# Fitting a minibinder to the loops and strands of a DUF4399 protein

Exposed protein backbone is awkward to bind. Its polar groups already hydrogen-bond with water, so a binder that covers them must supply replacement partners while also fitting the aromatic and charged side chains nearby. This site on a DUF4399 domain-containing protein from Burkholderiales poses that problem to a helical minibinder of 64 residues. All structures and outcomes here are computed predictions, with no affinity measurements behind them.

Target sequence: MRSYFAWIAAALLAAPAVAADHPWLSSPLRTQQPETYFTNLRDGDSIETPFVLKFGLSRYGLAPIVKPVDGAGHHHLLVNRDLPLDFTKPLPFNDQYIHFGKGQMETVLTFVPGTYTLRLLLADHKHIPYFVYSKPMKITVTKKNEDVDPKTLIQPGVAILEPRSGEPQRPPFRVRLHASGLNVGHVDIQDKGVGHFRLIAERAGAPTERIDLVKGLTEVWLAPPPGNYKLKVELVQNADQQVMATSAPIDLEVPR

Starting binder: MREKILEILRELRDDADQEVLQEAREMGFTDEDLAEASDLFIEGFTPEEALEKMEKKLERILRR

Predicted starting complex, target first:
């Protein structure tokens, strides 16, 4: 029997290695406030709808609303609304207060033409906001394509948004991950269809490193040893440790 | 029908995106119904409890 298969099977079956943070995981180089951000739009952009709007999050994890999870929450999208005056109250829902309580990292916008100011705000399982939010982003919708079914824009999968393949990275460096059409959550959420990100790093002459982001993180900072790596990400279902999706690998150079 | 309304209330609590809001309106929820459901969830009621409190107002949908 080849030992590589035994090692892989044991790792997959045992889902065991969540007792301590992986040694490559690093704190940010500076004290930065946790925030949400948009990964595929910038302030002042013009779009047509339907449009897939993508969310990012630093320092906190995602968690579906099924139970309280410290340091984790779910995205709300504020449409033409400022931050609430009272962060101790649950957010309402309506056309100006949209929320994504399943652990989504994206939504399909279907706005009619006009100008919109968008802001993300992270909230807990009772929809009470954290002090974790985005800067406002003003956009213009120039056209709504009525003949496009919004559901056709969802392409299920996962990706590494940063770093870009082939760029040298000096530790610690930021890794930003994305899931489309899939639900991300802290490992304490065992509901079917909820997964966490796992980074897989390979380099010649070393065992494969597997880094489970058990807190539902979608952005991390890494400090690996120098080397040339193939880096990819999986989304792993929390309940049974099955891989729900895997990314294409990127080439990652960590100089000496 | 009651089950369908309960499913909409669960979706609104969990995941009130543009599609879910539109689905509720197509089922017959008014803006007033949506605001009441939102207020009830803010107060901490479950979707089942919210349906019980709104049942009389939602009878026009329940007859469909």
């Amino acid at each position: 029997m080849r030992s590589y298969f035994a090692w892989i099977a044991a790792a997959l079956l045992a889902a065991p290695a969540v007792a301590a943070d992986h040694p490559w995981l690093s704190s940010p180089l500076r004290t930065q406030q946790p925030e949400t951000y948009f990964t595929n739009l910038r302030d002042g952009d013009s779009i047509e709808t339907p449009f897939v709007l993508k969310f990012g999050l630093s320092r906190y994890g995602l968690a579906p609303i099924v139970k309280p999870v410290d340091g984790a929450g779910h995205h709300h999208l504020l449409v033409n609304r400022d931050l609430p005056l009272d962060f101790t109250k649950p957010l309402p829902f309506n056309d100006q207060y949209i929320h994504f309580g399943k652990g989504q990292m994206e939504t399909v916008l279907t706005f009619v033409p006009g100008t919109y100011t968008l802001r993300l705000l992270l909230a807990d399982h009772k929809h009470i906001p954290y002090f974790v939010y985005s800067k406002p982003m003003k956009i213009t919708v120039t056209k709504k394509n009525e003949d496009v079914d919004p559901k056709t824009l969802i392409q299920p999968g996962v990706a590494i948004l940063e770093p870009r393949s082939g760029e040298p990275q000096r530790p610690p460096f930021r890794v930003r991950l994305h899931a489309s059409g899939l639900n991300v959550g802290h490992v304490d959420i065992q509901d079917k269809g909820v997964g966490h990100f796992r980074l897989i790093a390979e380099r010649a002459g070393a065992p494969t490193e597997r880094i489970d982001l058990v807190k539902g993180l979608t952005e991390v900072w890494l400090a690996p040893p120098p080397g040339n790596y193939k880096l990819k990400v999986e989304l792993v279902q929390n309940a049974d440790q099955q891989v729900m999706a895997t990314s294409a690998p990127i080439d990652l150079e960590v100089p000496r | 029908m009651r089950e369908k309304i309960l499913e909409i209330l669960r979706e609104l609590r969990d995941d009130a995106d543009q599609e879910v809001l539109q689905e509720a309106r197509e089922m017959g929820f008014t803006d007033e119904d949506l605001a009441e459901a939102s207020d009830l969830f803010i107060e901490g009621f479950t979707p089942e409890e919210a349906l019980e409190k709104m049942e009389k107002k939602l009878e026009r949908i329940l007859r469909r």

The binder lays the loop between its first two helices, positions 15 to 17, against target F93 and the stretch from H99 to K102. Every mutation is in the binder, and each variant is built from and compared with the incumbent, the best design so far.

## L34I

Problem: Binder L34, in helix 3, only grazes target F93. What happens when its isomer isoleucine takes over?

Solution: Predicted affinity decreases. I34 still grazes F93, but binder L12 loses its contact with that ring, and binder I42 leaves target P92. Branching closer to the backbone may shift how the helices sit.

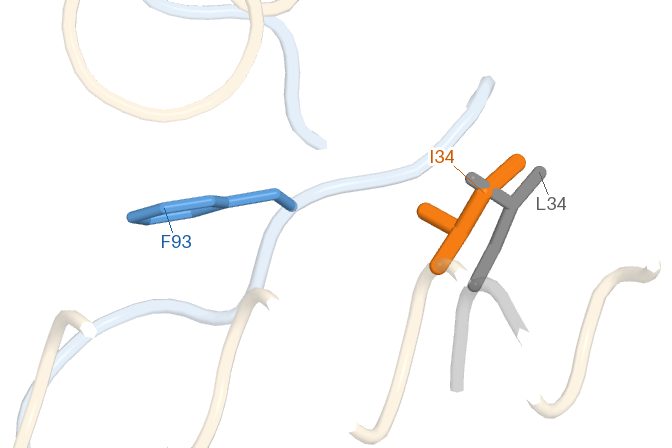
L34I beside target F93, with the old side chain gray, the new one orange and the target blue. Dashes in these pictures mark polar contacts in a single prediction; the text counts only contacts that most of the models share.

## E19I and S38A

Problem: Binder E19, in helix 2, forms a salt bridge with target K151. S38, in helix 3, touches target F93 and hydrogen-bonds to its backbone. How do nonpolar replacements fare?

Solution: The prediction is about level, so the starting design stays. I19 rests against target V108, P150 and K151, binder E23 takes over the salt bridge, and A38 still touches F93. These contacts may offset the lost polar ones.

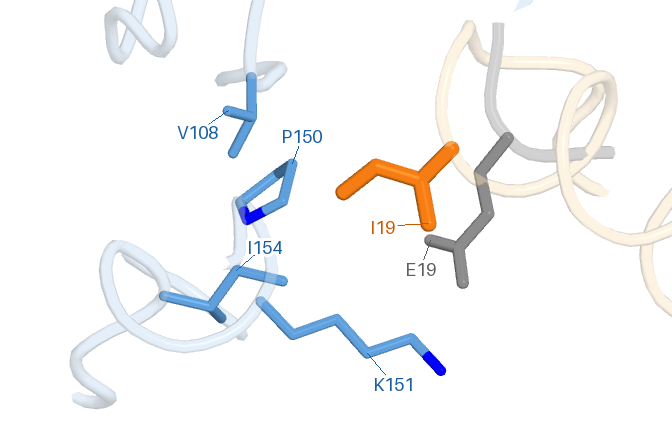
E19I with target V108, P150, K151 and I154.

## A16N and D17T

Problem: In the binder loop, A16 touches target F93 and H99 and pairs with the H99 backbone, while D17 lies against target F100. What do asparagine and threonine change?

Solution: Predicted affinity increases, and this variant becomes the incumbent. N16 adds contact with target I98 and hydrogen-bonds to the backbone of N94, Y97 and H99, as well as the H99 side chain. T17 stays against F100. An amide both donates and accepts hydrogen bonds, which plausibly suits exposed backbone, although the two mutations share the credit.

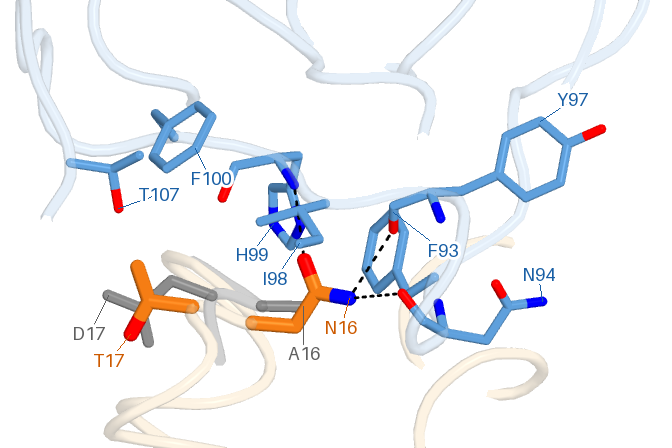
A16N and D17T with target F93, N94 and Y97 through F100.

## D14N and N16H

Problem: Binder D14, ending helix 1, touches target K102 and bonds through its backbone to H99 and G101. N16 bonds to the target backbone. Can asparagine and histidine fill these roles?

Solution: The variant comes out far behind in the prediction. N14 keeps the same contacts, but H16 loses the side-chain hydrogen bonds. That points to position 16, without excluding a cost from removing the charge at 14.

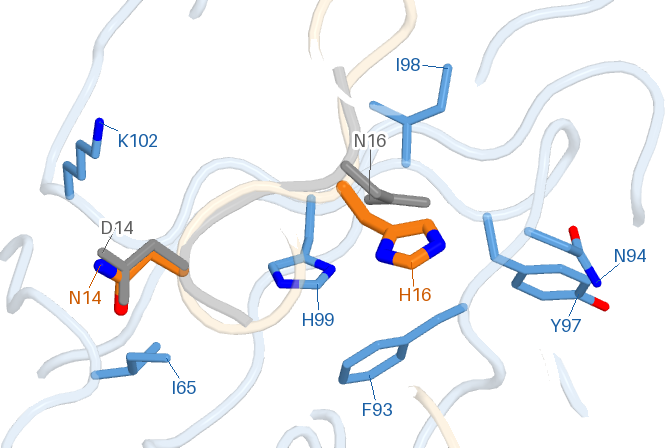
N16H and D14N with target F93, N94, Y97, H99 and K102.

## N16W

Problem: Binder N16 sits against target F93, I98 and H99. How does a large aromatic ring compare with its small amide?

Solution: Predicted affinity decreases. W16 touches target F93, N94 and H99 and retains the backbone pairing, but its side chain makes no hydrogen bonds to the target. Extra surface apparently cannot replace them.

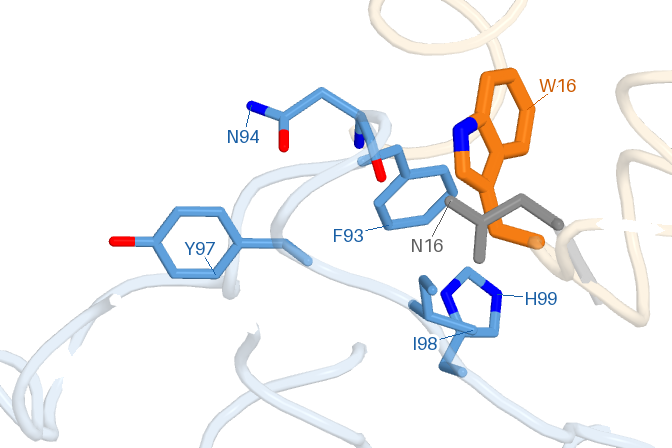
N16W with target F93, N94, Y97, I98 and H99.

## D15E and F41L

Problem: Binder loop residue D15 touches target F100 and K102, forms a salt bridge with K102 and hydrogen-bonds to Q104. F41, in helix 3, just brushes target F93. What follows from lengthening the acid and replacing the ring?

Solution: The pair comes out ahead in the prediction and is carried forward. E15 keeps both polar links, gives up the packing and bonds through its backbone to target H99. L41 has no lasting target contact. The loop may sit more comfortably, but either mutation could be responsible.

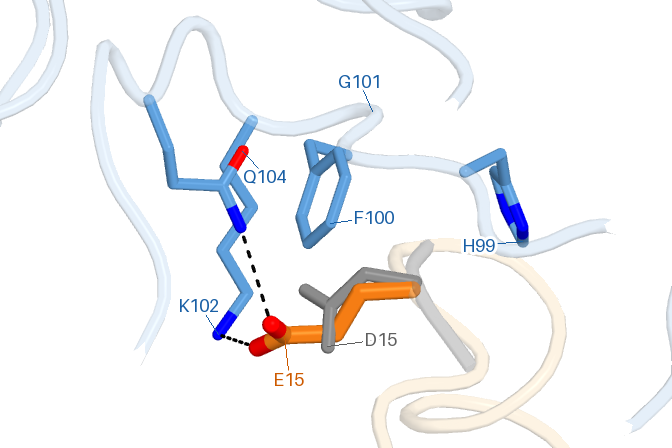
D15E with target H99, F100, K102 and Q104.

## N16M

Problem: Binder N16 still bonds to the backbone of target N94, Y97 and H99. Would flexible, nonpolar methionine suit this spot?

Solution: Predicted affinity decreases sharply. M16 lies against target F93, N94 and H99 and pairs with the H99 backbone, but the amide's bonds are gone. Covering polar groups without partnering them is the likely cost.

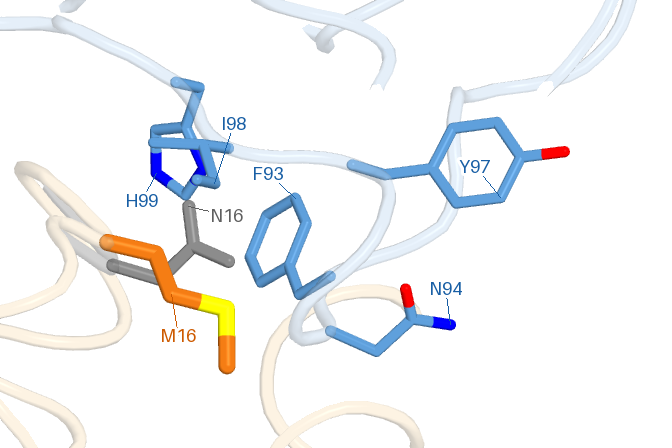
N16M with target F93, N94, Y97, I98 and H99.

## R13S and N16T

Problem: Binder R13, in helix 1, bonds to target H99 through its backbone, while N16 reaches N94, Y97 and H99. How do small hydroxyl side chains compare?

Solution: They fall far behind in the prediction. S13 keeps its backbone bond, and T16 bonds to target Y97 and H99 but misses N94 and I98. Threonine may be an incomplete substitute for the amide, and serine may also weaken the helix.

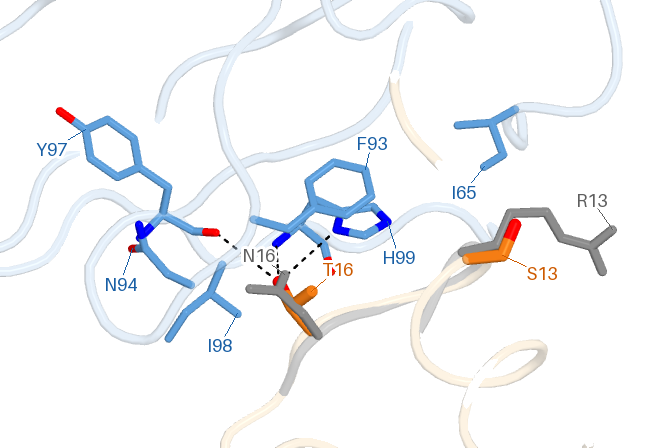
N16T and R13S with target I65, F93, N94, Y97 and H99.

## D14F and E15S

Problem: Binder D14 touches target K102, and E15 links to K102 and Q104. What if both acids go?

Solution: Predicted affinity is essentially unchanged, and the incumbent stays. F14 keeps the backbone bonds and adds contact with target I65 and V66. S15 loses K102 and Q104 but bonds to the target H99 backbone. Gains and losses seem to cancel.

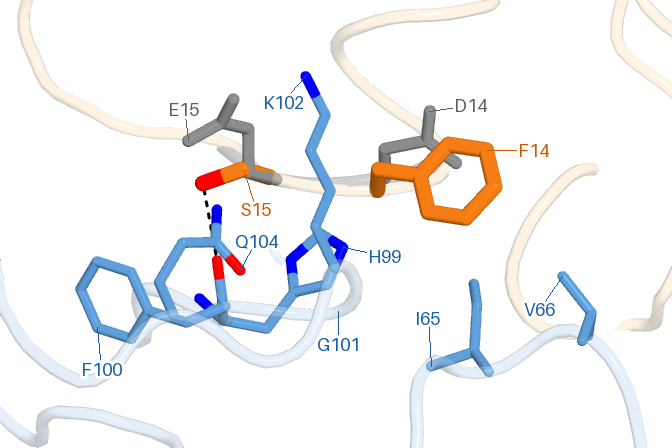
D14F and E15S with target I65, V66, H99, K102 and Q104.

## L12Y and N16R

Problem: Binder L12, in helix 1, lightly touches target F93 and H99, and N16 nestles against both. Is there room for tyrosine and arginine?

Solution: Predicted affinity decreases steeply. The variant has no reliably modelled binding position, so no contacts can explain the result. Crowding is one possibility.

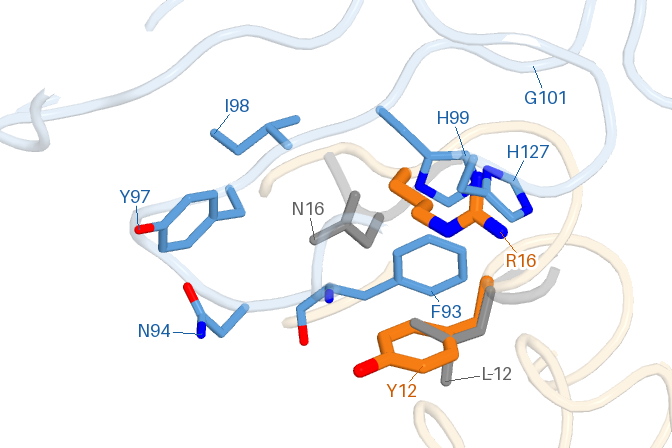
N16R and L12Y laid onto the incumbent's pose, with target F93, N94, H99 and H127.

## N16Q and Q18M

Problem: Binder N16 bonds to the target backbone, while Q18, in helix 2, touches target T110 and F111 and bonds to the backbone and side chain of T110. What do a longer amide at 16 and methionine at 18 do?

Solution: The prediction puts this variant far behind. Q16 still bonds to target N94 and Y97 but loses its side-chain bonds to H99. M18 touches target L109 and F111 without bonding to T110. Either loss could matter.

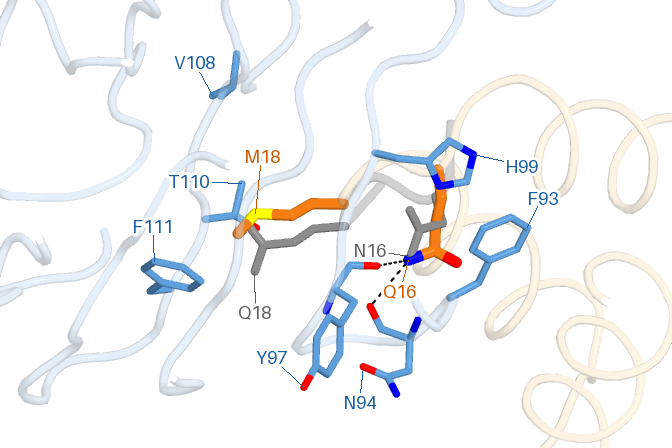
N16Q and Q18M with target N94, Y97, H99, T110 and F111.

## E15D and V20S

Problem: Binder E15 links to target H99, K102 and Q104, whereas V20, in helix 2, has no persistent target contact. What happens with aspartate back at 15 and serine at 20?

Solution: There is a large decrease in predicted affinity. D15 recovers its earlier contacts and loses the H99 bond, while S20 stays clear of the target. The reversal may contribute, and serine could destabilize the binder's own fold.

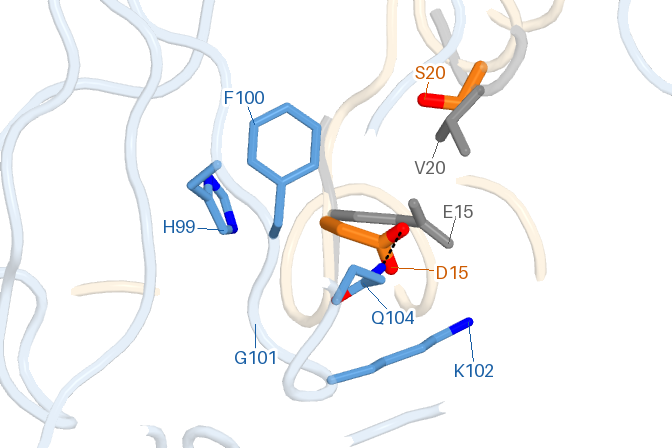
E15D and V20S with target H99, F100, K102 and Q104.

## E15N

Problem: Binder E15 pairs its charge with target K102 and hydrogen-bonds to Q104. How does a neutral amide fare?

Solution: Predicted affinity increases, making this the incumbent. N15 rests against K102 and keeps the Q104 bond, while binder E11 now supplies the salt bridge. Dividing these jobs between two residues may give a better fit.

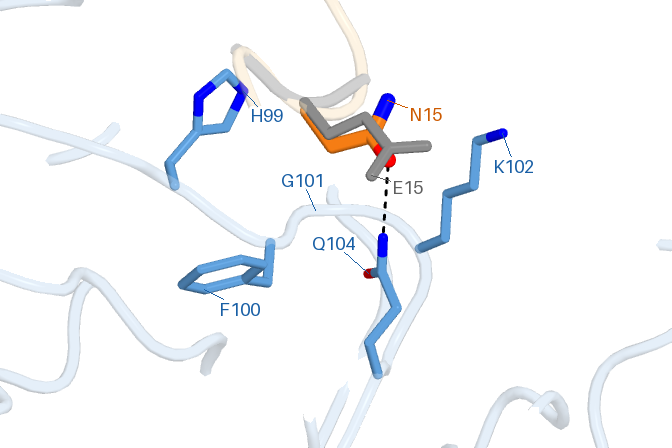
E15N with target H99, F100, K102 and Q104.

## N16G

Problem: Binder N16 touches target F93, I98 and H99 and bonds to the nearby backbone. What if its side chain is removed altogether?

Solution: Glycine comes out behind in the prediction. G16 holds target H99 through backbone bonds alone. Lost packing and side-chain bonds probably explain this, perhaps along with a floppier loop.

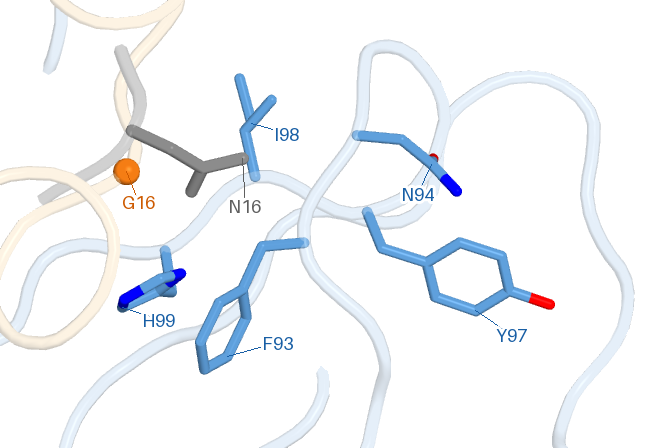
N16G with target F93, N94, Y97, I98 and H99.

## N16T and Q18V

Problem: Binder N16 bonds to target N94, Y97 and H99, and Q18 to target T110. Can short, branched side chains stand in?

Solution: Predicted affinity decreases greatly. T16 touches target F93 and H99 but bonds only through its backbone, and V18 merely skims I98 and T110. Binder E19 also loses its salt bridge. Both polar attachment points appear to weaken together.

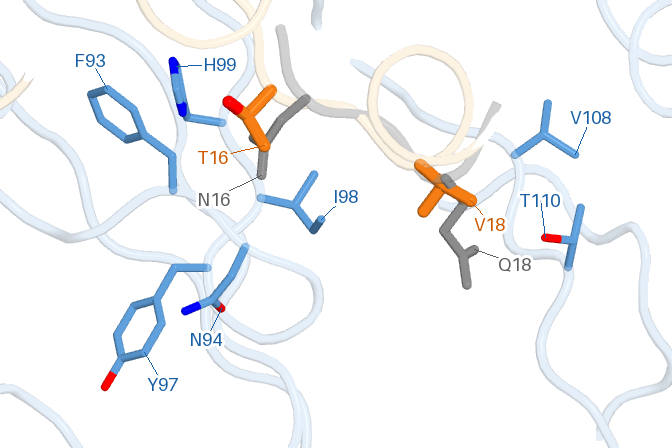
N16T and Q18V with target F93, I98, H99 and T110.

## E19W and R25G

Problem: On helix 2, binder E19 and R25 form salt bridges with target K151 and D95, respectively. What comes of swapping in tryptophan and glycine?

Solution: The variant lands behind the incumbent in the prediction. W19 lies against target V108 and P150, but both bridges vanish. Since replacing E19 is tolerated in the variant carrying E19I, suspicion falls on tryptophan's bulk or on glycine, which loses D95 and may loosen the helix.

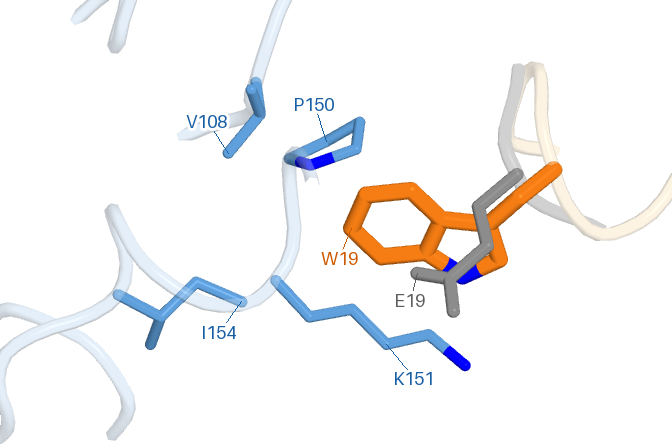
E19W with target V108, P150, K151 and I154.

## E11Q and R13I

Problem: On helix 1, binder E11 pairs with target K102, and the R13 backbone bonds to target H99. What is the effect of removing both charges?

Solution: Predicted affinity decreases sharply. I13 keeps the backbone bond, but Q11 loses K102, and binder Q18 drops its bond to the target T110 side chain. The missing salt bridge is a likely contributor, though R13 may matter in ways its contacts do not show.

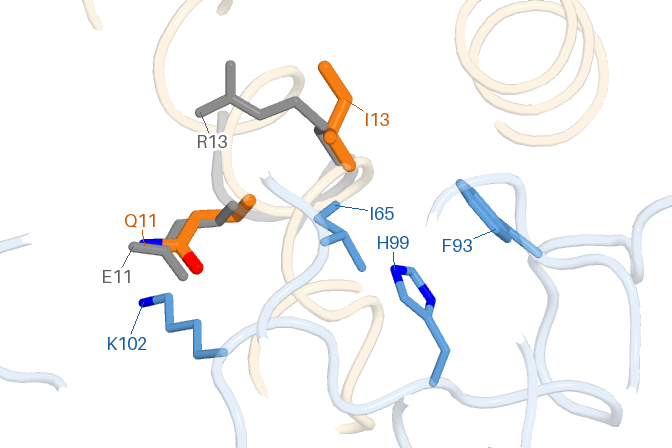
R13I and E11Q with target I65, F93, H99 and K102.

## The resulting design

The best design overall is the incumbent established by E15N. Relative to the start it carries D15N, A16N, D17T and F41L, and it comes out far ahead in the prediction, with a confidently modelled interface.

Final binder: MREKILEILRELRDNNTQEVLQEAREMGFTDEDLAEASDLLIEGFTPEEALEKMEKKLERILRR

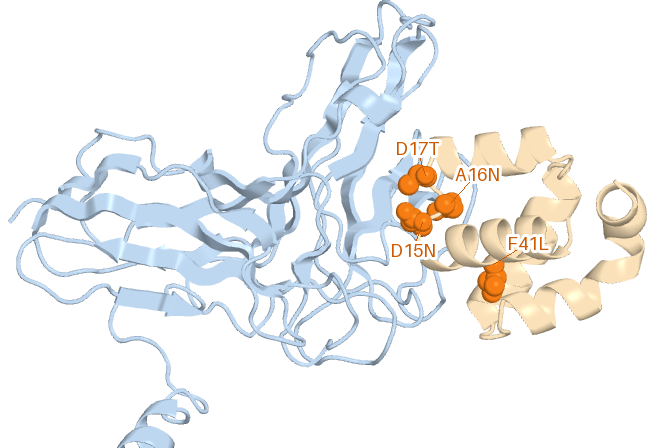
The whole final complex, with the target pale blue, the binder pale orange and the side chains that differ from the start as orange spheres.

## What this target wants

Above all, the predictions favor asparagine at binder position 16, where a compact amide fits against target F93 and bonds to the backbone of N94, Y97 and H99. Tryptophan, methionine and glycine each lower predicted affinity on their own, and every paired mutation that replaces this asparagine also falls behind.

At binder position 15 they prefer asparagine to glutamate, with an acid at 11 available to meet target K102. The favored design also places binder T17 against target F100, Q18 against target T110, and R25 opposite target D95, while binder S38 and I42 cover the patch around target F93. No single mutation isolates these supporting roles.

Binder positions 14, 19 and 38 look more permissive, accepting nonpolar residues in some pairings with no predicted gain. The predictions argue against trading the hydrogen bonds at 16 or 18 for hydrophobic contact, and against removing salt bridges without compensation. More tentatively, they discourage serine or glycine at helical positions 13, 20 and 25.